The starting design was a 63-residue minibinder against a DUF3768 domain-containing protein from Gammaproteobacteria. It paired a short strand with a target strand and laid two helices and a loop across the neighbouring surface.

Target sequence: MNEIATLNDAVRQSLVNLEVKNSLALINCRFEIVMTANLQNTIENKVGLLKAVAEFNHFNEQNDPYGEHDCFRFKFEDEWIIAKFDYYAPDIAYSGKIPVLSSITKVSLKINSTGQSKPTSW

Starting binder: MLPLHIISQEEFFELLAANLRRAYEAGTFDRQKRRYIDLERDDPEMLAEFQAVFAEIEREEAA

The two are predicted to dock like this:
Amino acid sequence: MNEIATLNDAVRQSLVNLEVKNSLALINCRFEIVMTANLQNTIENKVGLLKAVAEFNHFNEQNDPYGEHDCFRFKFEDEWIIAKFDYYAPDIAYSGKIPVLSSITKVSLKINSTGQSKPTSW
Amino acid sequence: MLPLHIISQEEFFELLAANLRRAYEAGTFDRQKRRYIDLERDDPEMLAEFQAVFAEIEREEAA
Repeated sequence: MNEIATLNDAVRQSLVNLEVKNSLALINCRFEIVMTANLQNTIENKVGLLKAVAEFNHFNEQNDPYGEHDCFRFKFEDEWIIAKFDYYAPDIAYSGKIPVLSSITKVSLKINSTGQSKPTSW
Repeated sequence: MLPLHIISQEEFFELLAANLRRAYEAGTFDRQKRRYIDLERDDPEMLAEFQAVFAEIEREEAA
């Protein structure tokens, strides 16, 4: 499995798993979750949303062609939720291609909604 | 739980633009652009806003 995919999975799983969250604290990198106000105001079960993000596992060649687990979407409470990881480092060349721990100073999981009809692909 | 930040839609696009400018300098802009297009493929209004950001960065970097 891609090293960045392992990190991204751990970031998501830390939302519901204290042991995983504690393991992230050992990494010399900041982690954050970012959510838009529209999504926050639309979703009734916010804890359930974060659990669904943590538990997402439907990656395939069509929706995850680089095997990085860095970008996905799913339906929750009649909303299409989108999620994307962004990385911050002085020498980061591209999200998902950099050795995980030595180059990245912050990882941001950004969660938003499309607010639109069912996706035509993936 | 990890720090959770609630931002406006405007702030979201400001952060997106900043991230894409870094991606352009790093040579990964086309890949990041593709990922954002894929995320918003079925939301034409949102996709149009993303395309405007992409075009702005492309124009700036061509100058």

Binder Leu2 rested on a hydrophobic patch, and the backbone that followed hydrogen-bonded to target Ile33, Met35 and Ala37. The first helix ran past target Lys110, Asp86 and Tyr88, while the second offered arginines to target Glu68 and Asp70. All structures and effects on binding were computed, and none was checked by experiment.

## Candidate 1: R22Y

R22Y was predicted to improve binding. In the first helix, arginine had touched only target Tyr88, whereas tyrosine also reached Ala89, and binder Leu15 and Asn19 picked up contacts with that same target tyrosine. An aromatic ring probably covered this patch better than a flexible, charged chain. This became the baseline.

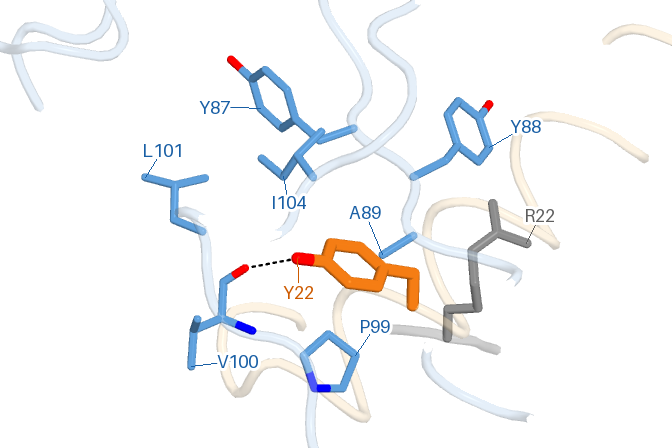
R22Y near target Tyr88 and Ala89, with the old side chain gray, the new one orange and target residues blue. Throughout, dashed lines are the polar contacts of just the one model drawn; some don't hold up in repeat predictions, and the text doesn't count them.

## Candidate 2: F12Y

F12Y was predicted to strengthen binding and was carried forward. This first-helix ring stayed against target Thr36 and Asn112 but left Lys110, while binder Gln9 gained a hydrogen bond to target Asn112. A hydroxyl may suit these polar surroundings, although it formed no hydrogen bond of its own.

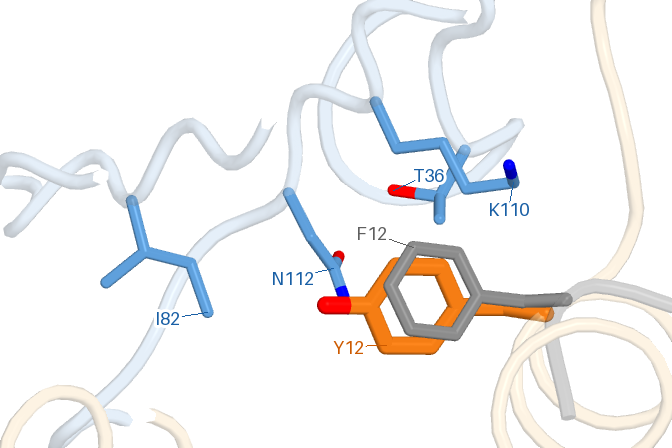
F12Y beside target Thr36, Lys110 and Asn112.

## Candidate 3: E45Q

E45Q was expected to hurt binding and was dropped. Neither side chain made lasting contact with the target from the third helix. Binder Leu39 lost its contact with target Lys84, but the contacts gave no direct explanation.

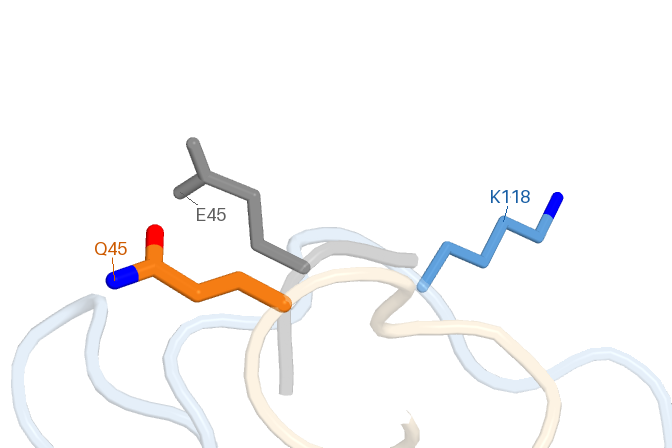
E45Q shown with target Lys118.

## Candidate 4: Q9M, L15I and R41M

Together, Q9M, L15I and R41M were predicted to impair binding, so the baseline stood. In the first helix, Met9 traded a hydrogen bond to target Asn112 for packing against Thr36 and Asn38, and binder Ile15 still met target Lys110. In the binder's loop, Met41 removed a positive charge near target Arg73 but hardly reached that residue. Binder Leu39 also lost its backbone hydrogen bond to it, so lost polar contacts may have outweighed the relief from repulsion.

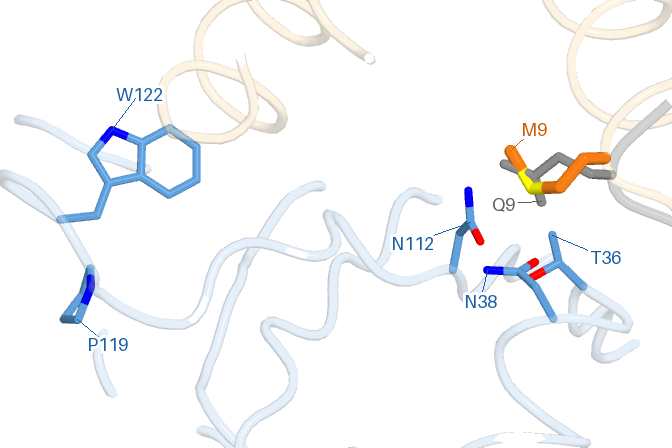
Q9M near target Thr36, Asn38 and Asn112.

## Candidate 5: A26P

A26P was predicted to be neutral and was not kept. Neither alanine nor proline engaged the target steadily here. Proline usually disrupts a helix, but this late position in the first helix may have tolerated it.

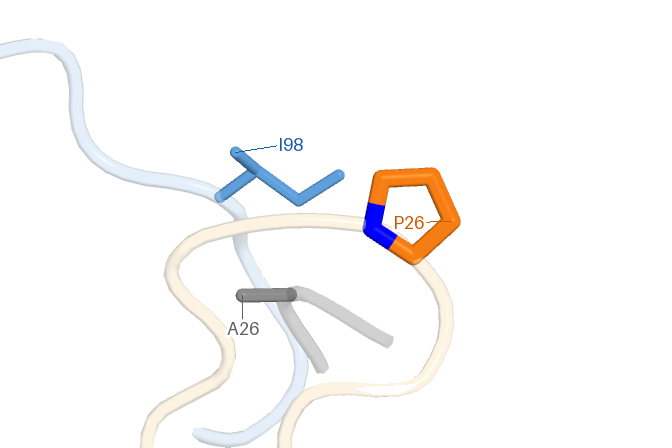
A26P near target Ile98, with the old binder overlaid on the new pose.

## Candidate 6: L2K

The L2K candidate was predicted to bind worse and was set aside. Leucine in the N-terminal loop had nestled against target Leu24, Phe31 and Ile33, whereas lysine found no stable partner. Binder Pro3 and His5 also lost hydrogen bonds to the target strand. A charged group probably could not anchor this end of the binder on a greasy patch.

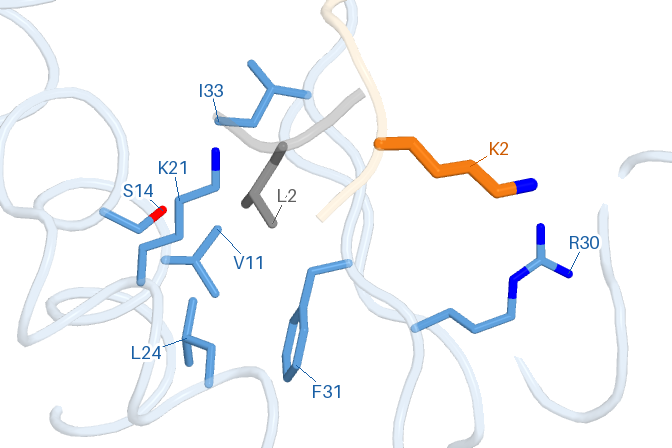
L2K beside target Leu24, Phe31 and Ile33.

## Candidate 7: L4V, I7R and R35K

Combining L4V, I7R and R35K was predicted to leave binding about the same, and the baseline stayed. In the binder strand, Val4 still touched target Ile33, and Arg7 gained a salt bridge to target Glu32. In the second helix, Lys35 paired with target Glu68 as well as Asp70. Binder Pro3 and His5 lost hydrogen bonds, however, so gains and losses may have cancelled.

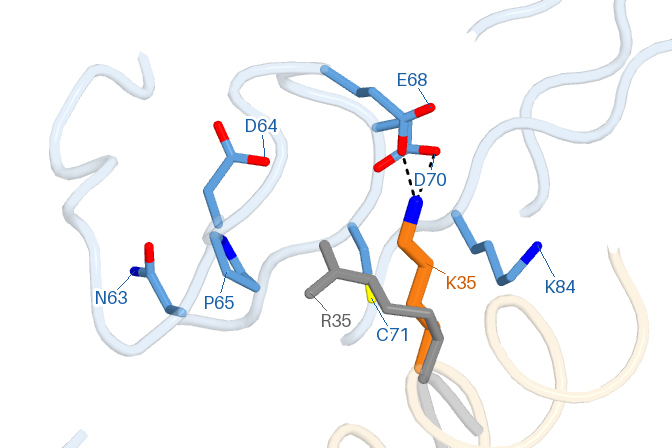
R35K among target Glu68, Asp70, Cys71 and Lys84.

## Candidate 8: L4W

L4W was predicted to weaken binding greatly and was discarded. Tryptophan kept leucine's contact with target Ile33 and added Met35 and Leu50. Meanwhile, binder Leu2 left target Phe31, and binder Pro3 and His5 lost hydrogen bonds to target Ile33 and Glu32. The bulky ring seemed to gain its packing by unseating its neighbours.

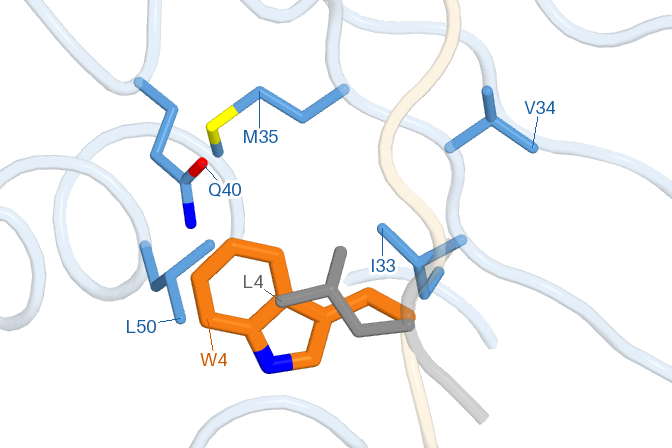
L4W with target Ile33, Met35 and Leu50.

## Candidate 9: H5R, Q9T and L16G

H5R, Q9T and L16G were together predicted to improve binding greatly, giving a new baseline. In the strand, Arg5 replaced histidine's hydrogen bond to target Glu32 with a salt bridge, kept the backbone pairing and leaned on target Val34. In the first helix, Thr9 gave up the hydrogen bond to target Asn112, and Gly16 grazed target Asp86 and Lys110, where leucine had made no lasting contact.

The binder shifted, bringing its Tyr12 against target Lys110 with a backbone hydrogen bond. Charge pairing and a closer approach allowed by glycine were both plausible contributors, which this candidate could not separate.

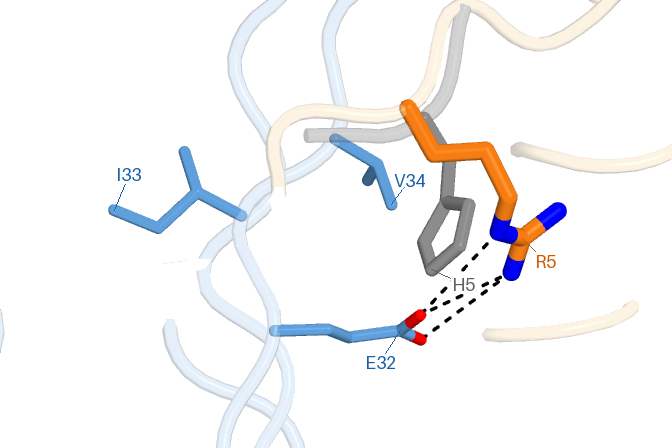
H5R alongside target Glu32, Ile33 and Val34.

## Candidate 10: R34E

R34E was predicted to be deleterious and was not adopted. Arginine in the second helix had lain against target Pro65 and Tyr66. Glutamate hydrogen-bonded to the tyrosine but lost the proline. This target loop also carries Asp64, Glu68 and Asp70, so another negative charge was probably unwelcome.

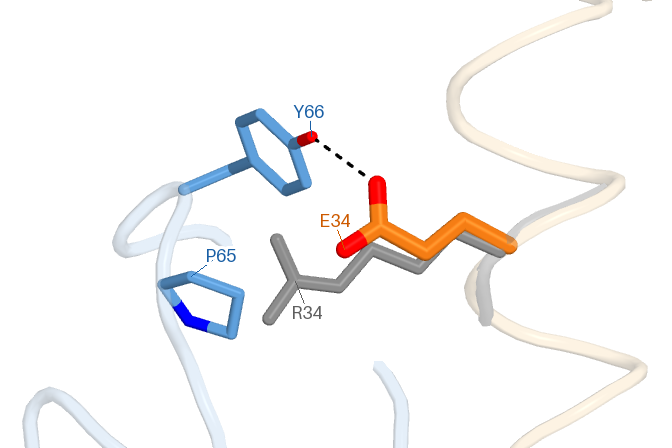
R34E next to target Pro65 and Tyr66.

## Candidate 11: N19Y, A26L and R35Y

With N19Y, A26L and R35Y, the design was predicted to bind far worse, and none was kept. In the first helix, Tyr19 lost asparagine's hydrogen bond to target Asp86, and Leu26 added only glancing contacts. In the second, Tyr35 offered target Asp70 a hydrogen bond in place of a salt bridge and no longer bonded to target Asn63. The binder also moved, suggesting that the added rings fitted these polar sites poorly.

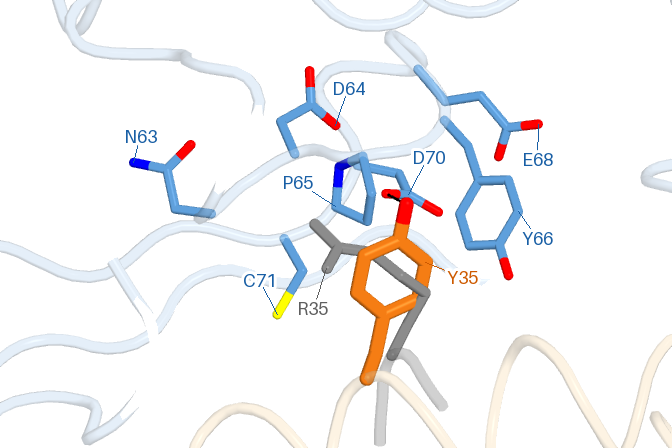
R35Y among target Asn63, Tyr66, Asp70 and Cys71.

## Candidate 12: R5A

R5A was predicted to impair binding severely and was rejected. Alanine could not supply the strand arginine's salt bridge to target Glu32 and offered little to lay against target Val34. This suggested an important role for Arg5, but the complex could not be modelled reliably, so the new contacts were unknown.

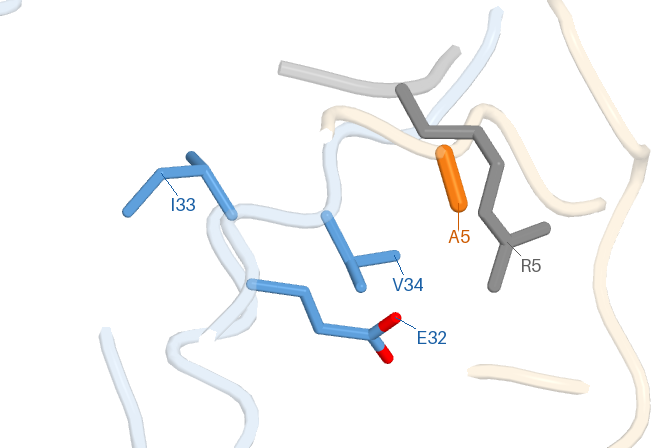
R5A shown with target Glu32, Ile33 and Val34.

## Candidate 13: Y22R

Y22R, restoring the starting residue, was predicted to weaken binding. Tyrosine had spanned target Tyr87, Tyr88, Ala89 and Ile104, of which arginine retained only Tyr88. This agreed with the first candidate in pointing to a preference for a broad ring, and tyrosine stayed.

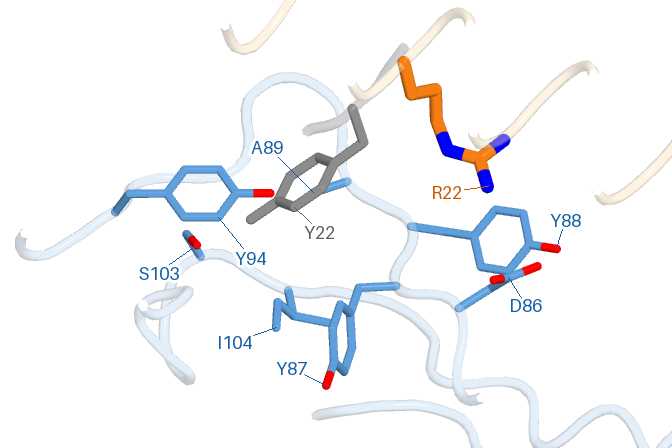
Y22R facing target Tyr87, Tyr88, Ala89 and Ile104.

## Candidate 14: I6S, L39M and E40F

The set I6S, L39M and E40F was expected to hurt binding and was dropped. In the strand, Ser6 exchanged packing against target Ala37 and Gln40 for a hydrogen bond to the latter. In the second helix, Met39 kept leucine's partners, and Phe40 rested more fully on target Ile82 than glutamate had. Binder Pro3 lost its backbone hydrogen bond, so a looser strand was one possible cause.

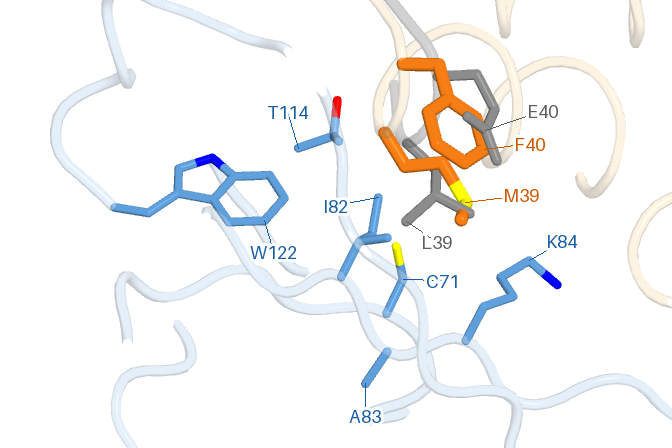
L39M and E40F near target Cys71, Ile82 and Lys84.

## Candidate 15: L2R, Q32E and L39M

L2R, Q32E and L39M were predicted to be strongly deleterious as a group, leaving the baseline in place. Binder Arg2 largely abandoned the hydrophobic patch, echoing lysine there. In the second helix, Glu32 turned a hydrogen bond with target Lys84 into a salt bridge but sat near the like charge of target Asp70, and Met39 lost target Cys71. Any of these could have contributed.

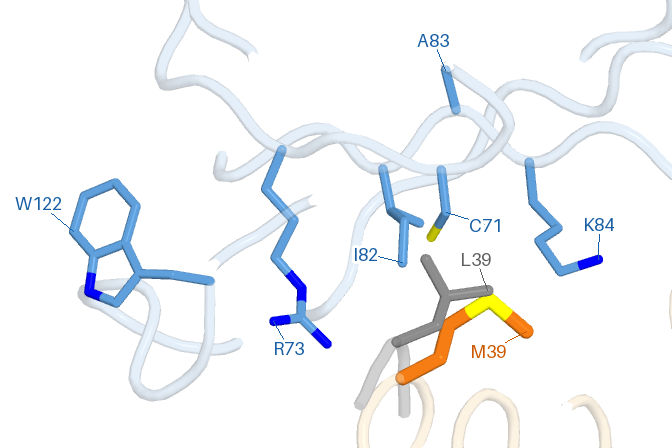
L39M beside target Cys71, Ile82 and Lys84.

## Candidate 16: Y22G

Y22G was predicted to weaken binding sharply and was not retained. Glycine lost all of the ring's packing against target Tyr87, Tyr88, Ala89 and Ile104, and may also have loosened the first helix. The penalty exceeded that for arginine, which had at least covered part of the patch.

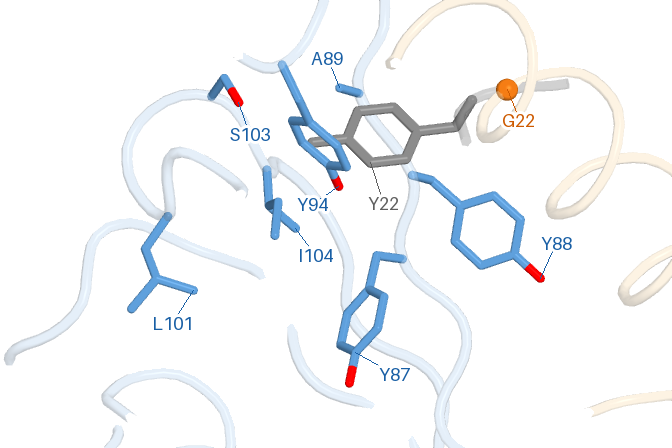
Y22G opposite target Tyr87, Tyr88, Ala89 and Ile104.

## Candidate 17: L15D, Y36D and D42R

The candidate carrying L15D, Y36D and D42R was predicted to bind much worse and was discarded. Binder Asp15 gained a salt bridge to target Lys110 but approached the negative target Asp86. In the second helix, Asp36 lost tyrosine's contacts with target Lys84, Asp86 and Lys110. In the following loop, Arg42 gave up the salt bridge to target Arg73 and hydrogen bonds to target Gln116 and Thr120. The binder shifted, probably because several anchors went at once.

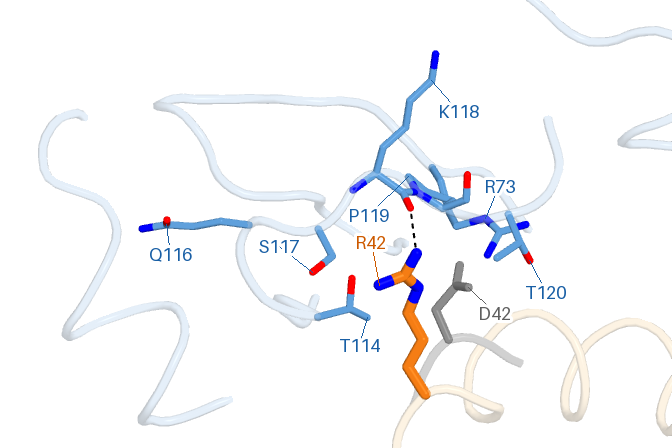
D42R near target Arg73, Gln116, Lys118 and Thr120.

## Candidate 18: Y12F, N19R and Q32V

Y12F, N19R and Q32V were expected to hurt binding badly, so the baseline held. Binder Phe12 kept its packing but lost the backbone hydrogen bond to target Lys110. Binder Arg19 no longer hydrogen-bonded to target Asp86, nor binder Val32 to target Lys84. The combined loss of polar contacts was a likely cause, though no change was isolated.

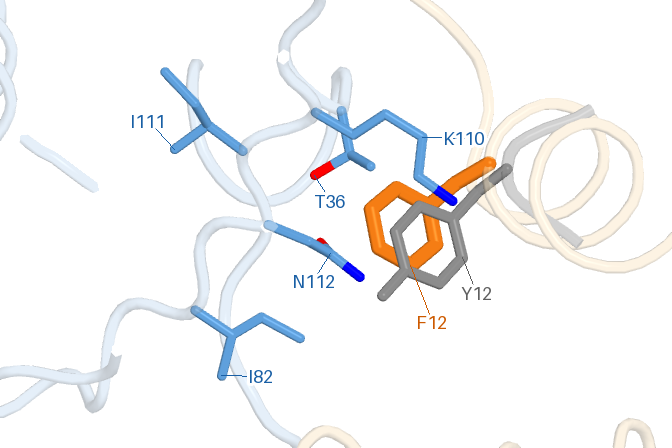
Y12F with target Thr36, Lys110 and Asn112.

## Candidate 19: L15Y

L15Y was predicted to impair binding and was left out. From the first helix, tyrosine still touched target Lys110 but traded packing on target Tyr88 for contact with Val34 and a hydrogen bond to Glu32 on the target strand. Binder Arg5 lost its hold on target Val34, suggesting that the larger ring competed for the same space.

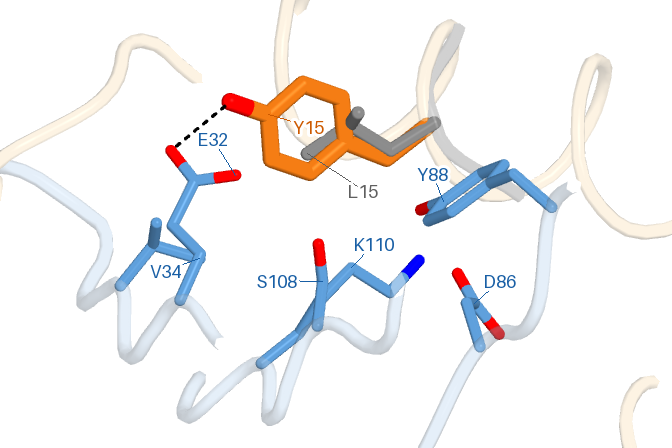
L15Y among target Glu32, Val34, Tyr88 and Lys110.

## The best design and what the target favors

Candidate 9 ranked highest in the series and was predicted to bind far better than the start, with a confidently modelled interface. It carried H5R, Q9T, F12Y, L16G and R22Y.

Its sequence: MLPLRIISTEEYFELGAANLRYAYEAGTFDRQKRRYIDLERDDPEMLAEFQAVFAEIEREEAA

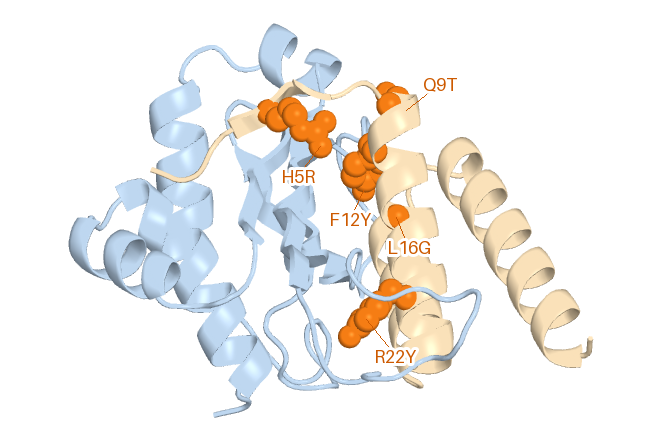
The whole complex, with the target pale blue, the binder pale orange and side chains that differ from the start as orange spheres.

Along the target strand, the predictions favored intact backbone pairing, supported by a hydrophobic leucine at binder position 2, a modest aliphatic side chain at 4, and arginine at 5 facing target Glu32. In the first helix, they favored tyrosine at 12, leucine over tyrosine at 15, and tyrosine at 22 to cover the patch around target Tyr88. Arginine was preferred to glutamate at binder position 34, beside the acidic target loop.

With less certainty, since the evidence came from combined changes, they favored a tiny residue at binder position 16, hydrogen-bonding side chains at 19, 32 and 36, a positive charge at 35, and aspartate at 42 opposite target Arg73. They argued against charge at binder position 2, a bulky ring at 4, and stripping the side chain from 5 or 22. Extra contacts were not expected to help when they displaced those already holding the strand.